# Mutating an antibody Fv against a DUF5615 protein

The target was a DUF5615 domain-containing protein from Planctomycetota.

Target sequence: MLDSPDLESLFVRLYLDRHIMTRLEVDLRGRGFDVLRTEEAGNDTAPDEEQLAFSTAANRAILTFNTRDFATLHEQWLAASRPHAGVIVSRQLSSREYGTLLHRMLRLLNHFSADDMANNLVHLEQFK

Starting Fv, numbered sequentially along each chain: VH: QVQLQQPGAELVQPGTSVRLSCKASGYTFTDFLIHWVKQRPGQGLEWIGEIIPQDGITNYNEKFKTKATLTVDKSSSTAYMQLSSLTSEDSAVYYCTRVGSGGIAFAYWGQGTLVTVSA VL: DIQMTQSPASLSASVGETVTITCRASGNIDKTVAWYQQKQGKSPQLLVYNANKLLDGVPSRFSGSESGTQYSLKINSLQPEDFGSYYCQHYDPLPYTFGSGTKLELK

Predicted structure:
């Protein structure tokens, strides 16, 4: 029963935007986290609002380097009383910074529940 | 049901190498990392390292970086750990282990392989 | 590297007593703590993850808690099957480390 929890209320499920390194998906999935890449969903050419709509319908928080556009979407959706499953933004990180990206994501995933992420925008830099 | 199957014992001579196996079943092998843990009698547990089965990328505890080599065979869903230049300090039980879904810590353990390095 | 300082190293108790085992982390690990039970000759078995979440099927007399960098495993009303060794472990950041263990023995 270790693999049959009530995941929607306990753990953040992730949707990775098209600029996120594929290594992150492999690492996080291998550590037991539920991760979907936009390419796996067939969404990699969809505009940002459609990405947020997809991740929300899938009950997944979206991880993106596109802070400006997703911060704008977040504010627009809240102003319209339109819920989402969470937005995680980060500045663009280089391949040399992959260890930092992984570390911050692990701290977020171990700190926030899916309920904590709902309707929130979180800056990954707050996890040091 | 997730299972990690390990042989029960290996008796080896000092200065040689041994390759320990961990056969996974009950899940998609490439979806989860395999970790290895050492336990000497009367001593605690030590994390040796981890391997990503999909691409073979490893991370090692620095203490074990020159002692252990982790590999996988995806076609047989088997992880391996080779221990080199064996000494009496390497006599221990060695476990393979896997996390649970949703980031649950080490939820699945092999039965362990007792390695005895005899003079 | 984060070190987990576990205490006590051994503990004698009677059936029906309540015991507490502690681990102190040398740095901020933000609830990435697990507790394991290991009976003689067996593999470790996960009891608690994320500091205070009980694995499905583990008796409710077990509980985990956190205060700052100190993490505790409490066992209420000890049963005969609870005697054995207990280990804490952190799993973020790398490398993962375990506490030195607590041997819980029948008094």
């Amino acid at each position: 029963m270790l693999d049959s929890p009530d995941l929607e209320s306990l753990f953040v499920r992730l949707y990775l935007d098209r600029h996120i390194m594929t290594r992150l998906e492999v690492d996080l999935r291998g550590r037991g986290f539920d991760v979907l890449r936009t390419e796996e969903a067939g969404n990699d050419t969809a505009p940002d609002e459609e990405q947020l709509a997809f991740s929300t319908a899938a009950n997944r928080a979206i991880l993106t380097f596109n802070t400006r556009d997703f911060a704008t979407l977040h504010e627009q959706w809240l102003a319209a009383s339109r819920p989402h499953a969470g937005v995680i933004v980060s500045r663009q990180l280089s391949s040399r910074e992959y260890g930092t990206l992984l570390h911050r994501m692990l701290r977020l995933l171990n700190h926030f529940s899916a309920d904590d992420m709902a309707n929130n925008l979180v800056h990954l830099e707050q996890f040091k | 049901q997730v299972q990690l199957q390990q042989p029960g014992a290996e008796l080896v001579q000092p200065g040689t190498s041994v390759r320990l196996s961990c056969k996974a079943s009950g899940y998609t092998f490439t979806d989860f990392l395999i970790h290895w843990v050492k336990q000497r009698p009367g001593q605690g547990l030590e994390w040796i390292g981890e391997i990503i089965p999909q691409d073979g990328i490893t991370n090692y505890n620095e203490k074990f970086k020159t002692k252990a080599t982790l590999t996988v065979d995806k076609s047989s869903s088997t992880a391996y750990m080779q221990l080199s230049s064996l000494t009496s300090e390497d006599s221990a039980v060695y476990y393979c282990t896997r996390v649970g879904s949703g980031g649950i810590a080490f939820a699945y353990w092999g039965q362990g392989t007792l390695v005895t390095v005899s003079a | 590297d984060i070190q987990m300082t576990q205490s006590p190293a051994s503990l004698s108790a009677s059936v029906g007593e309540t015991v507490t085992i502690t681990c102190r982390a040398s740095g901020n690990i933000d609830k990435t703590v697990a507790w394991y039970q290991q009976k003689q000759g067996k593999s470790p078995q996960l009891l608690v993850y994320n500091a205070n979440k009980l694995l499905d099927g583990v008796p409710s007399r077990f509980s985990g808690s956190e205060s700052g960098t100190q993490y505790s495993l409490k066992i209420n009303s000890l049963q005969p099957e609870d005697f054995g060794s207990y280990y804490c472990q952190h799993y973020d950041p790398l490398p993962y480390t375990f506490g030195s263990g607590t041997k819980l023995e029948l008094k």

All structures and changes in binding were predicted by computer, and none was measured at the bench.

## 1. VL Leu55Lys

VL Leu55, in CDR-L2, had no persistent contact with the target in the starting design, which served as the parent. Once Leu55Lys was in place, the Fv was predicted to bind more loosely, and the mutation was dropped. The mutant could not be placed reliably on the target, so contacts offered no explanation.

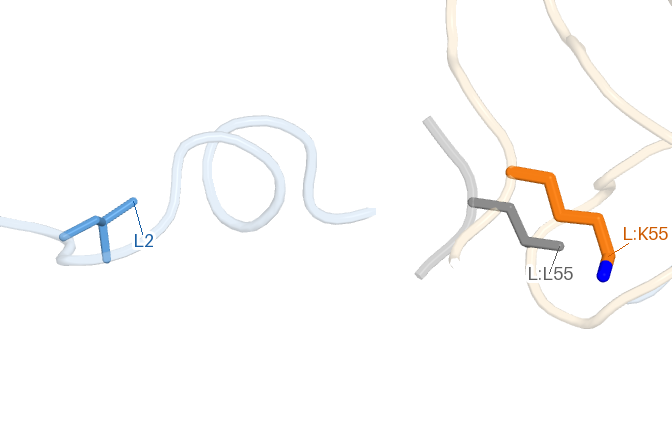
VL Leu55Lys with target Leu2, showing the old side chain in gray, the new one in orange and the target residue in blue. Here and below, any dashes link polar atoms that lie close in one sampled model; a bond that most other predictions lack is treated as absent in the text.

## 2. VL Leu55Ala

The same non-contacting leucine was next shortened to alanine. As a result, predicted affinity was lost, and the parent was kept. Again no dependable binding geometry emerged. Since a long, charged side chain and a small one both fared worse, leucine's hydrophobic bulk may have supported the surrounding loops.

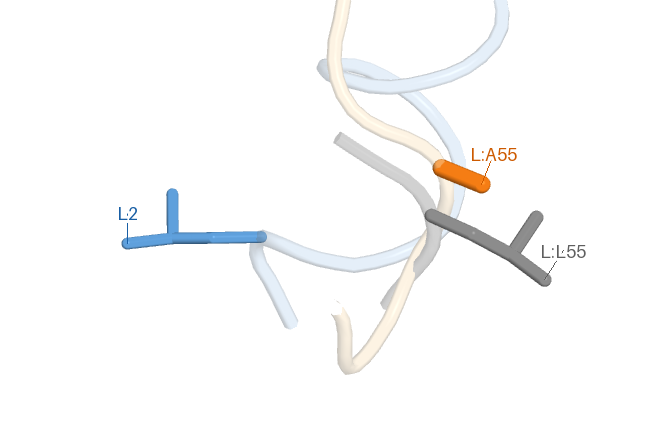
VL Leu55Ala, shown with target Leu2.

## 3. VL Asp92Lys

VL Asp92, in CDR-L3, formed a salt bridge with target Arg107. Introduced into the parent, Asp92Lys gave a severely compromised predicted affinity and was discarded. The mutant's position on the target was uncertain, but reversing the charge probably replaced attraction to the arginine with repulsion.

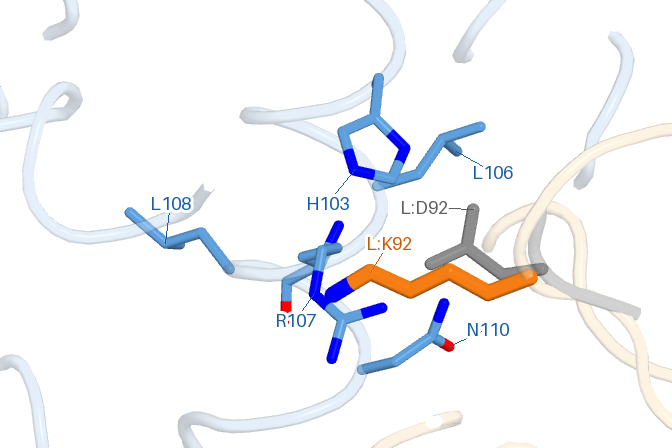
VL Asp92Lys laid onto the parent's pose, with target His103, Leu106, Arg107, Leu108 and Asn110.

## 4. VH Asp31Tyr

VH Asp31, in CDR-H1, only grazed target Arg29 and Gly30. With Asp31Tyr on the binder, computed affinity roughly matched that of the parent, which was retained. VH Tyr31 made a backbone-to-backbone hydrogen bond with target Gly30. Such a bond needs no particular side chain, and the ring itself apparently added little here.

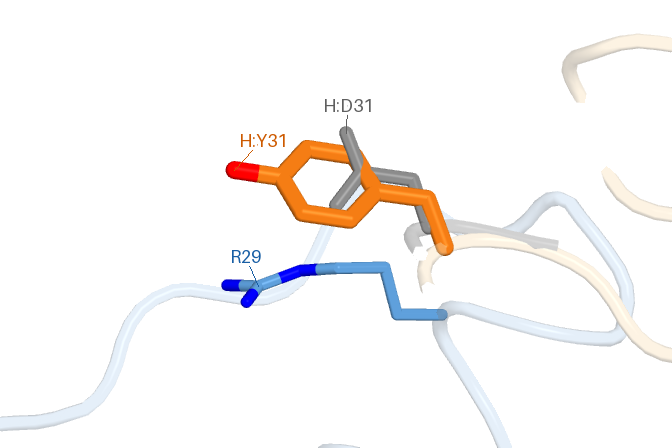
VH Asp31Tyr, shown with target Arg29.

## 5. VL Asn50Gly

VL Asn50, in CDR-L2, made marginal contact with target Asn110. Following Asn50Gly, the complex showed greatly improved predicted binding, and this mutant became the parent.

The glycine had no lasting target contact, but VH Ile104, in CDR-H3, now packed against target Phe11. Removing the asparagine side chain may have let these hydrophobic groups settle together. A mutation can thus matter through contacts made by another chain.

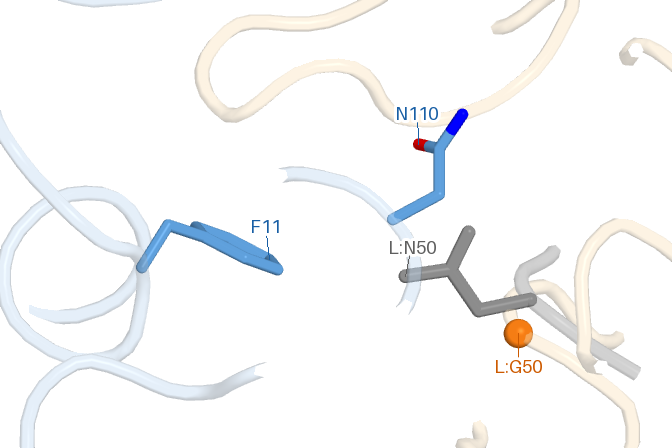
VL Asn50Gly, shown with target Phe11 and Asn110.

## 6. VH Asp31Tyr

In the parent carrying VL Gly50, VH Asp31 already made the backbone hydrogen bond with target Gly30. Against this parent, Asp31Tyr was predicted to bind more strongly, and it was carried forward.

VH Tyr31 kept that bond and also lay against target Arg29, while VH Tyr108 lost contact with target Asp3. An aromatic ring can pack well along an arginine, which probably explained the gain. The same mutation had been neutral earlier, so its value depended on the background.

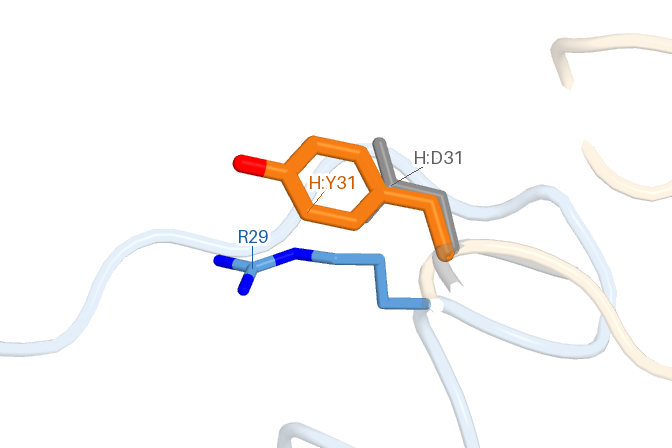
VH Asp31Tyr in the VL Gly50 background, shown with target Arg29.

## 7. VL Leu94Trp

VL Leu94, in CDR-L3, did not consistently touch the target. Once Leu94Trp was made, the Fv was expected to bind much as before, and the parent stayed. Tryptophan found no steady partner despite its size. VH Tyr108 and VL Leu55 lost their packing against target Leu2, and VL Asn28 its backbone hydrogen bond to target Arg107, suggesting that these contacts contributed little.

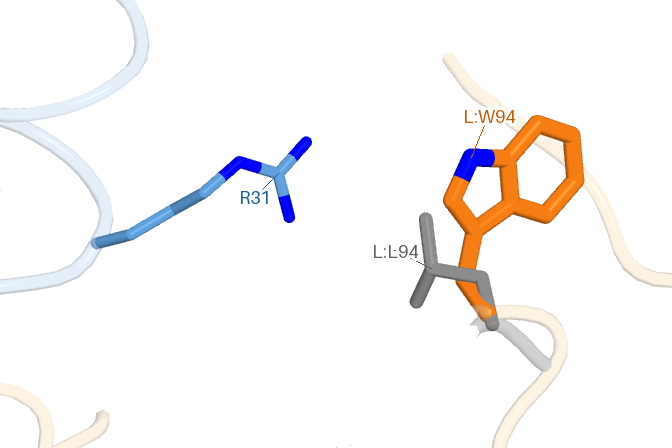
VL Leu94Trp, shown with target Arg31.

## 8. VL Asp92Met

VL Asp92, still paired with target Arg107, was changed to uncharged methionine. As a result, modelled affinity fell, and the aspartate was kept.

VL Met92 packed against target His103, Leu106 and Arg107, but the salt bridge was gone, as was the bond from VL Asn28 to that arginine. Nonpolar packing seemed a poor substitute for negative charge beside this helix. The order of preference fitted that reading: acidic, then neutral, then basic.

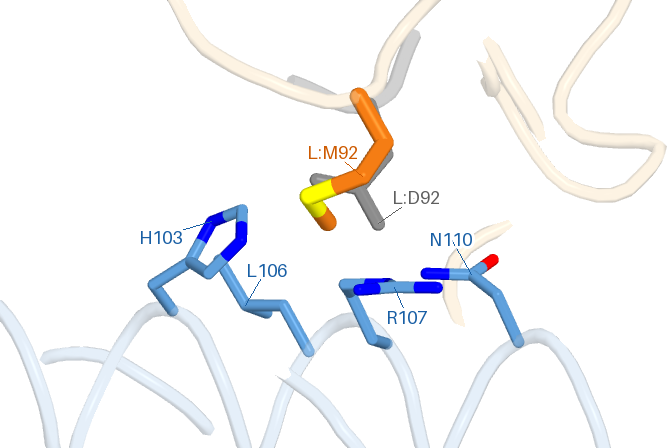
VL Asp92Met, shown with target His103, Leu106, Arg107 and Asn110.

## 9. VL Asp56Tyr

VL Asp56, in CDR-L2, rested against target Met1. Introduced into the parent, Asp56Tyr gave a lower predicted affinity and was set aside. The tyrosine touched target Ser4 instead, and VL Asn28 lost its bond to target Arg107. A small acidic residue may have suited the target's amino terminus better, although the contacts did not establish this.

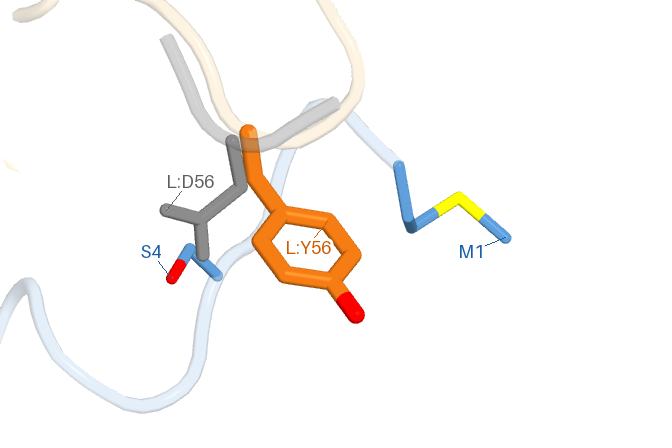
VL Asp56Tyr, shown with target Met1 and Ser4.

## 10. VL Asp30Tyr

VL Asp30, in CDR-L1, lay against target His111 and hydrogen-bonded to it. With Asp30Tyr on the binder, computed affinity decreased, and the parent was retained. The ring packed against target Arg107 instead, and VH Tyr108 lost contact with target Leu2. The new packing probably could not repay the loss of a short, directional bond to the histidine.

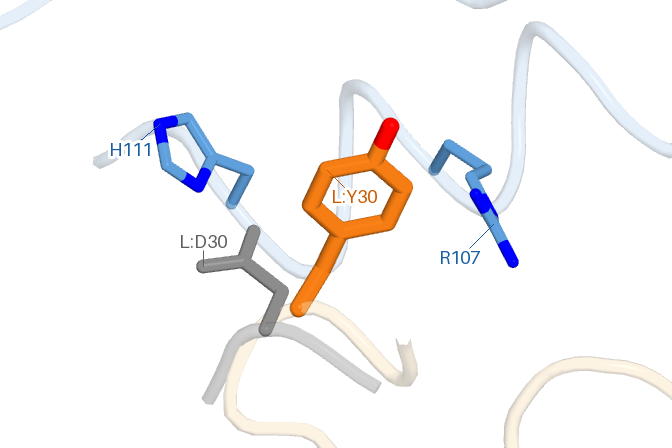
VL Asp30Tyr, shown with target Arg107 and His111.

## 11. VH Leu33Tyr

VH Leu33, in CDR-H1, packed against target Gly30 and Arg31 and shared a backbone hydrogen bond with that glycine. Following Leu33Tyr, the complex showed improved predicted binding, and the mutant became the parent.

VH Tyr33 preserved those contacts and added a hydrogen bond to target Asp27, although VH Gly103 lost a backbone bond with target Gly32. Tyrosine probably suited the site because its ring replaced the leucine's packing while its hydroxyl reached an acidic partner on the same helix.

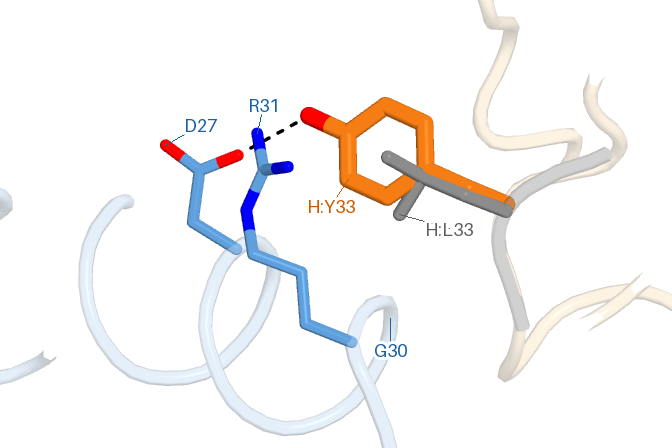
VH Leu33Tyr, shown with target Asp27, Gly30 and Arg31.

## 12. VH Tyr108Ser

VH Tyr108, in CDR-H3, leaned on target Leu2. Compared with the parent, Tyr108Ser was about equivalent in predicted binding and was not taken forward. Serine made no stable target contact, which again suggested that packing against this leucine was dispensable.

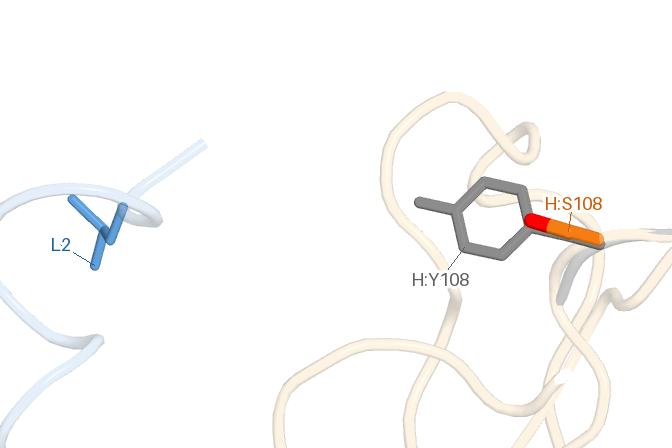
VH Tyr108Ser, shown with target Leu2.

## 13. VL Tyr96Leu

VL Tyr96, in CDR-L3, hydrogen-bonded to target Arg31. Once Tyr96Leu was in place, the Fv was predicted to bind about as before, and the parent was kept.

The leucine did not engage the target, and VL Asp92 lost its salt bridge with target Arg107. However, VH Tyr33 gained a hydrogen bond to target Arg31, so one tyrosine may have compensated for the other.

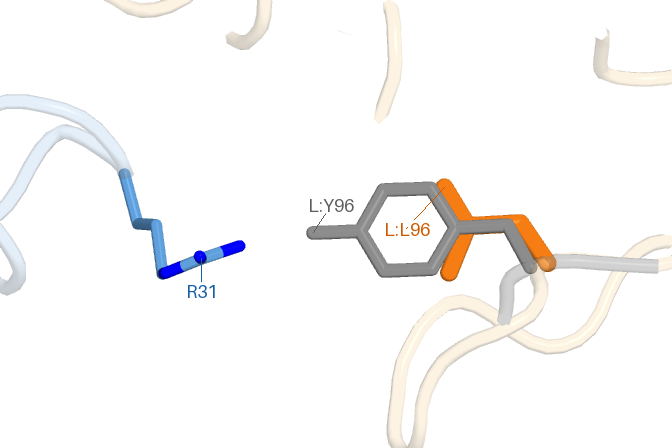
VL Tyr96Leu, shown with target Arg31.

## 14. VL Asn28His

VL Asn28, in CDR-L1, made a backbone hydrogen bond to target Arg107. As a result of Asn28His, predicted affinity was neither appreciably gained nor lost, and the parent stood.

The histidine had no regular target contact, and the VL Asp92 salt bridge disappeared, while VH Gly103 regained its backbone bond with target Gly32. The gain on one side of the interface may have offset the losses on the other.

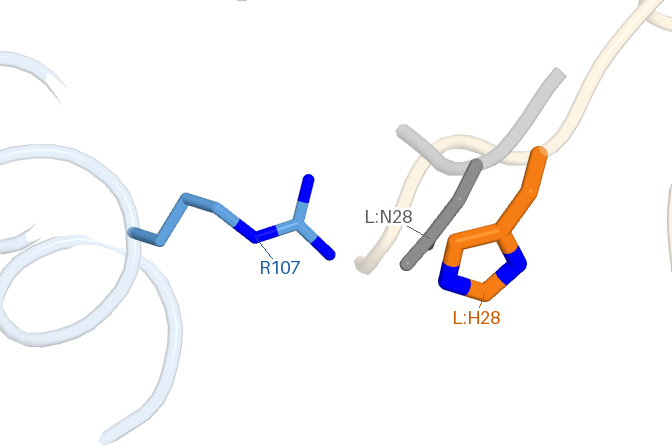
VL Asn28His, shown with target Arg107.

## The final design

The best design was the mutant of section 11, which combined VH Asp31Tyr/Leu33Tyr with VL Asn50Gly. Its predicted binding was far better than that of the starting Fv, and its interface was modelled with confidence.

Final Fv: VH: QVQLQQPGAELVQPGTSVRLSCKASGYTFTYFYIHWVKQRPGQGLEWIGEIIPQDGITNYNEKFKTKATLTVDKSSSTAYMQLSSLTSEDSAVYYCTRVGSGGIAFAYWGQGTLVTVSA VL: DIQMTQSPASLSASVGETVTITCRASGNIDKTVAWYQQKQGKSPQLLVYGANKLLDGVPSRFSGSESGTQYSLKINSLQPEDFGSYYCQHYDPLPYTFGSGTKLELK

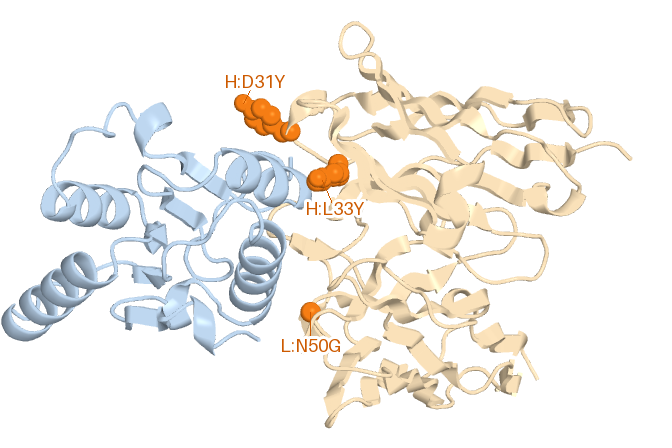
The final complex, with the target in pale blue, the binder in pale orange and the mutations VH Asp31Tyr/Leu33Tyr and VL Asn50Gly as orange spheres.

## What this target wants from a binder

Along the target helix from Val26 to Arg31, the predictions favored tyrosines at VH 31 and 33, the first packing against target Arg29 and the second bonding to target Asp27. VH Glu50 paired with target Arg31, VH Arg98 with target Asp3, and the backbone of VH Gly102 with target Gly32, although these binder positions were never varied.

Near target Phe11, the predictions favored glycine over asparagine at VL 50, with hydrophobic VH Ile104 and VL Tyr49 against the phenyl ring. Facing target Arg107 and His111, they favored small acidic side chains at VL 92 and VL 30. The charge at VL 92 may have mattered more than an exact pairing, since its salt bridge could lapse without a net penalty while the aspartate remained.

The changes to avoid were lysine or methionine at VL 92, tyrosine at VL 30 or 56, and lysine or alanine at VL 55. VL 28, 94 and 96 and VH 108 tolerated the replacements tried. Overall, the predictions favored larger side chains where they added contacts while preserving the position's existing polar bonds.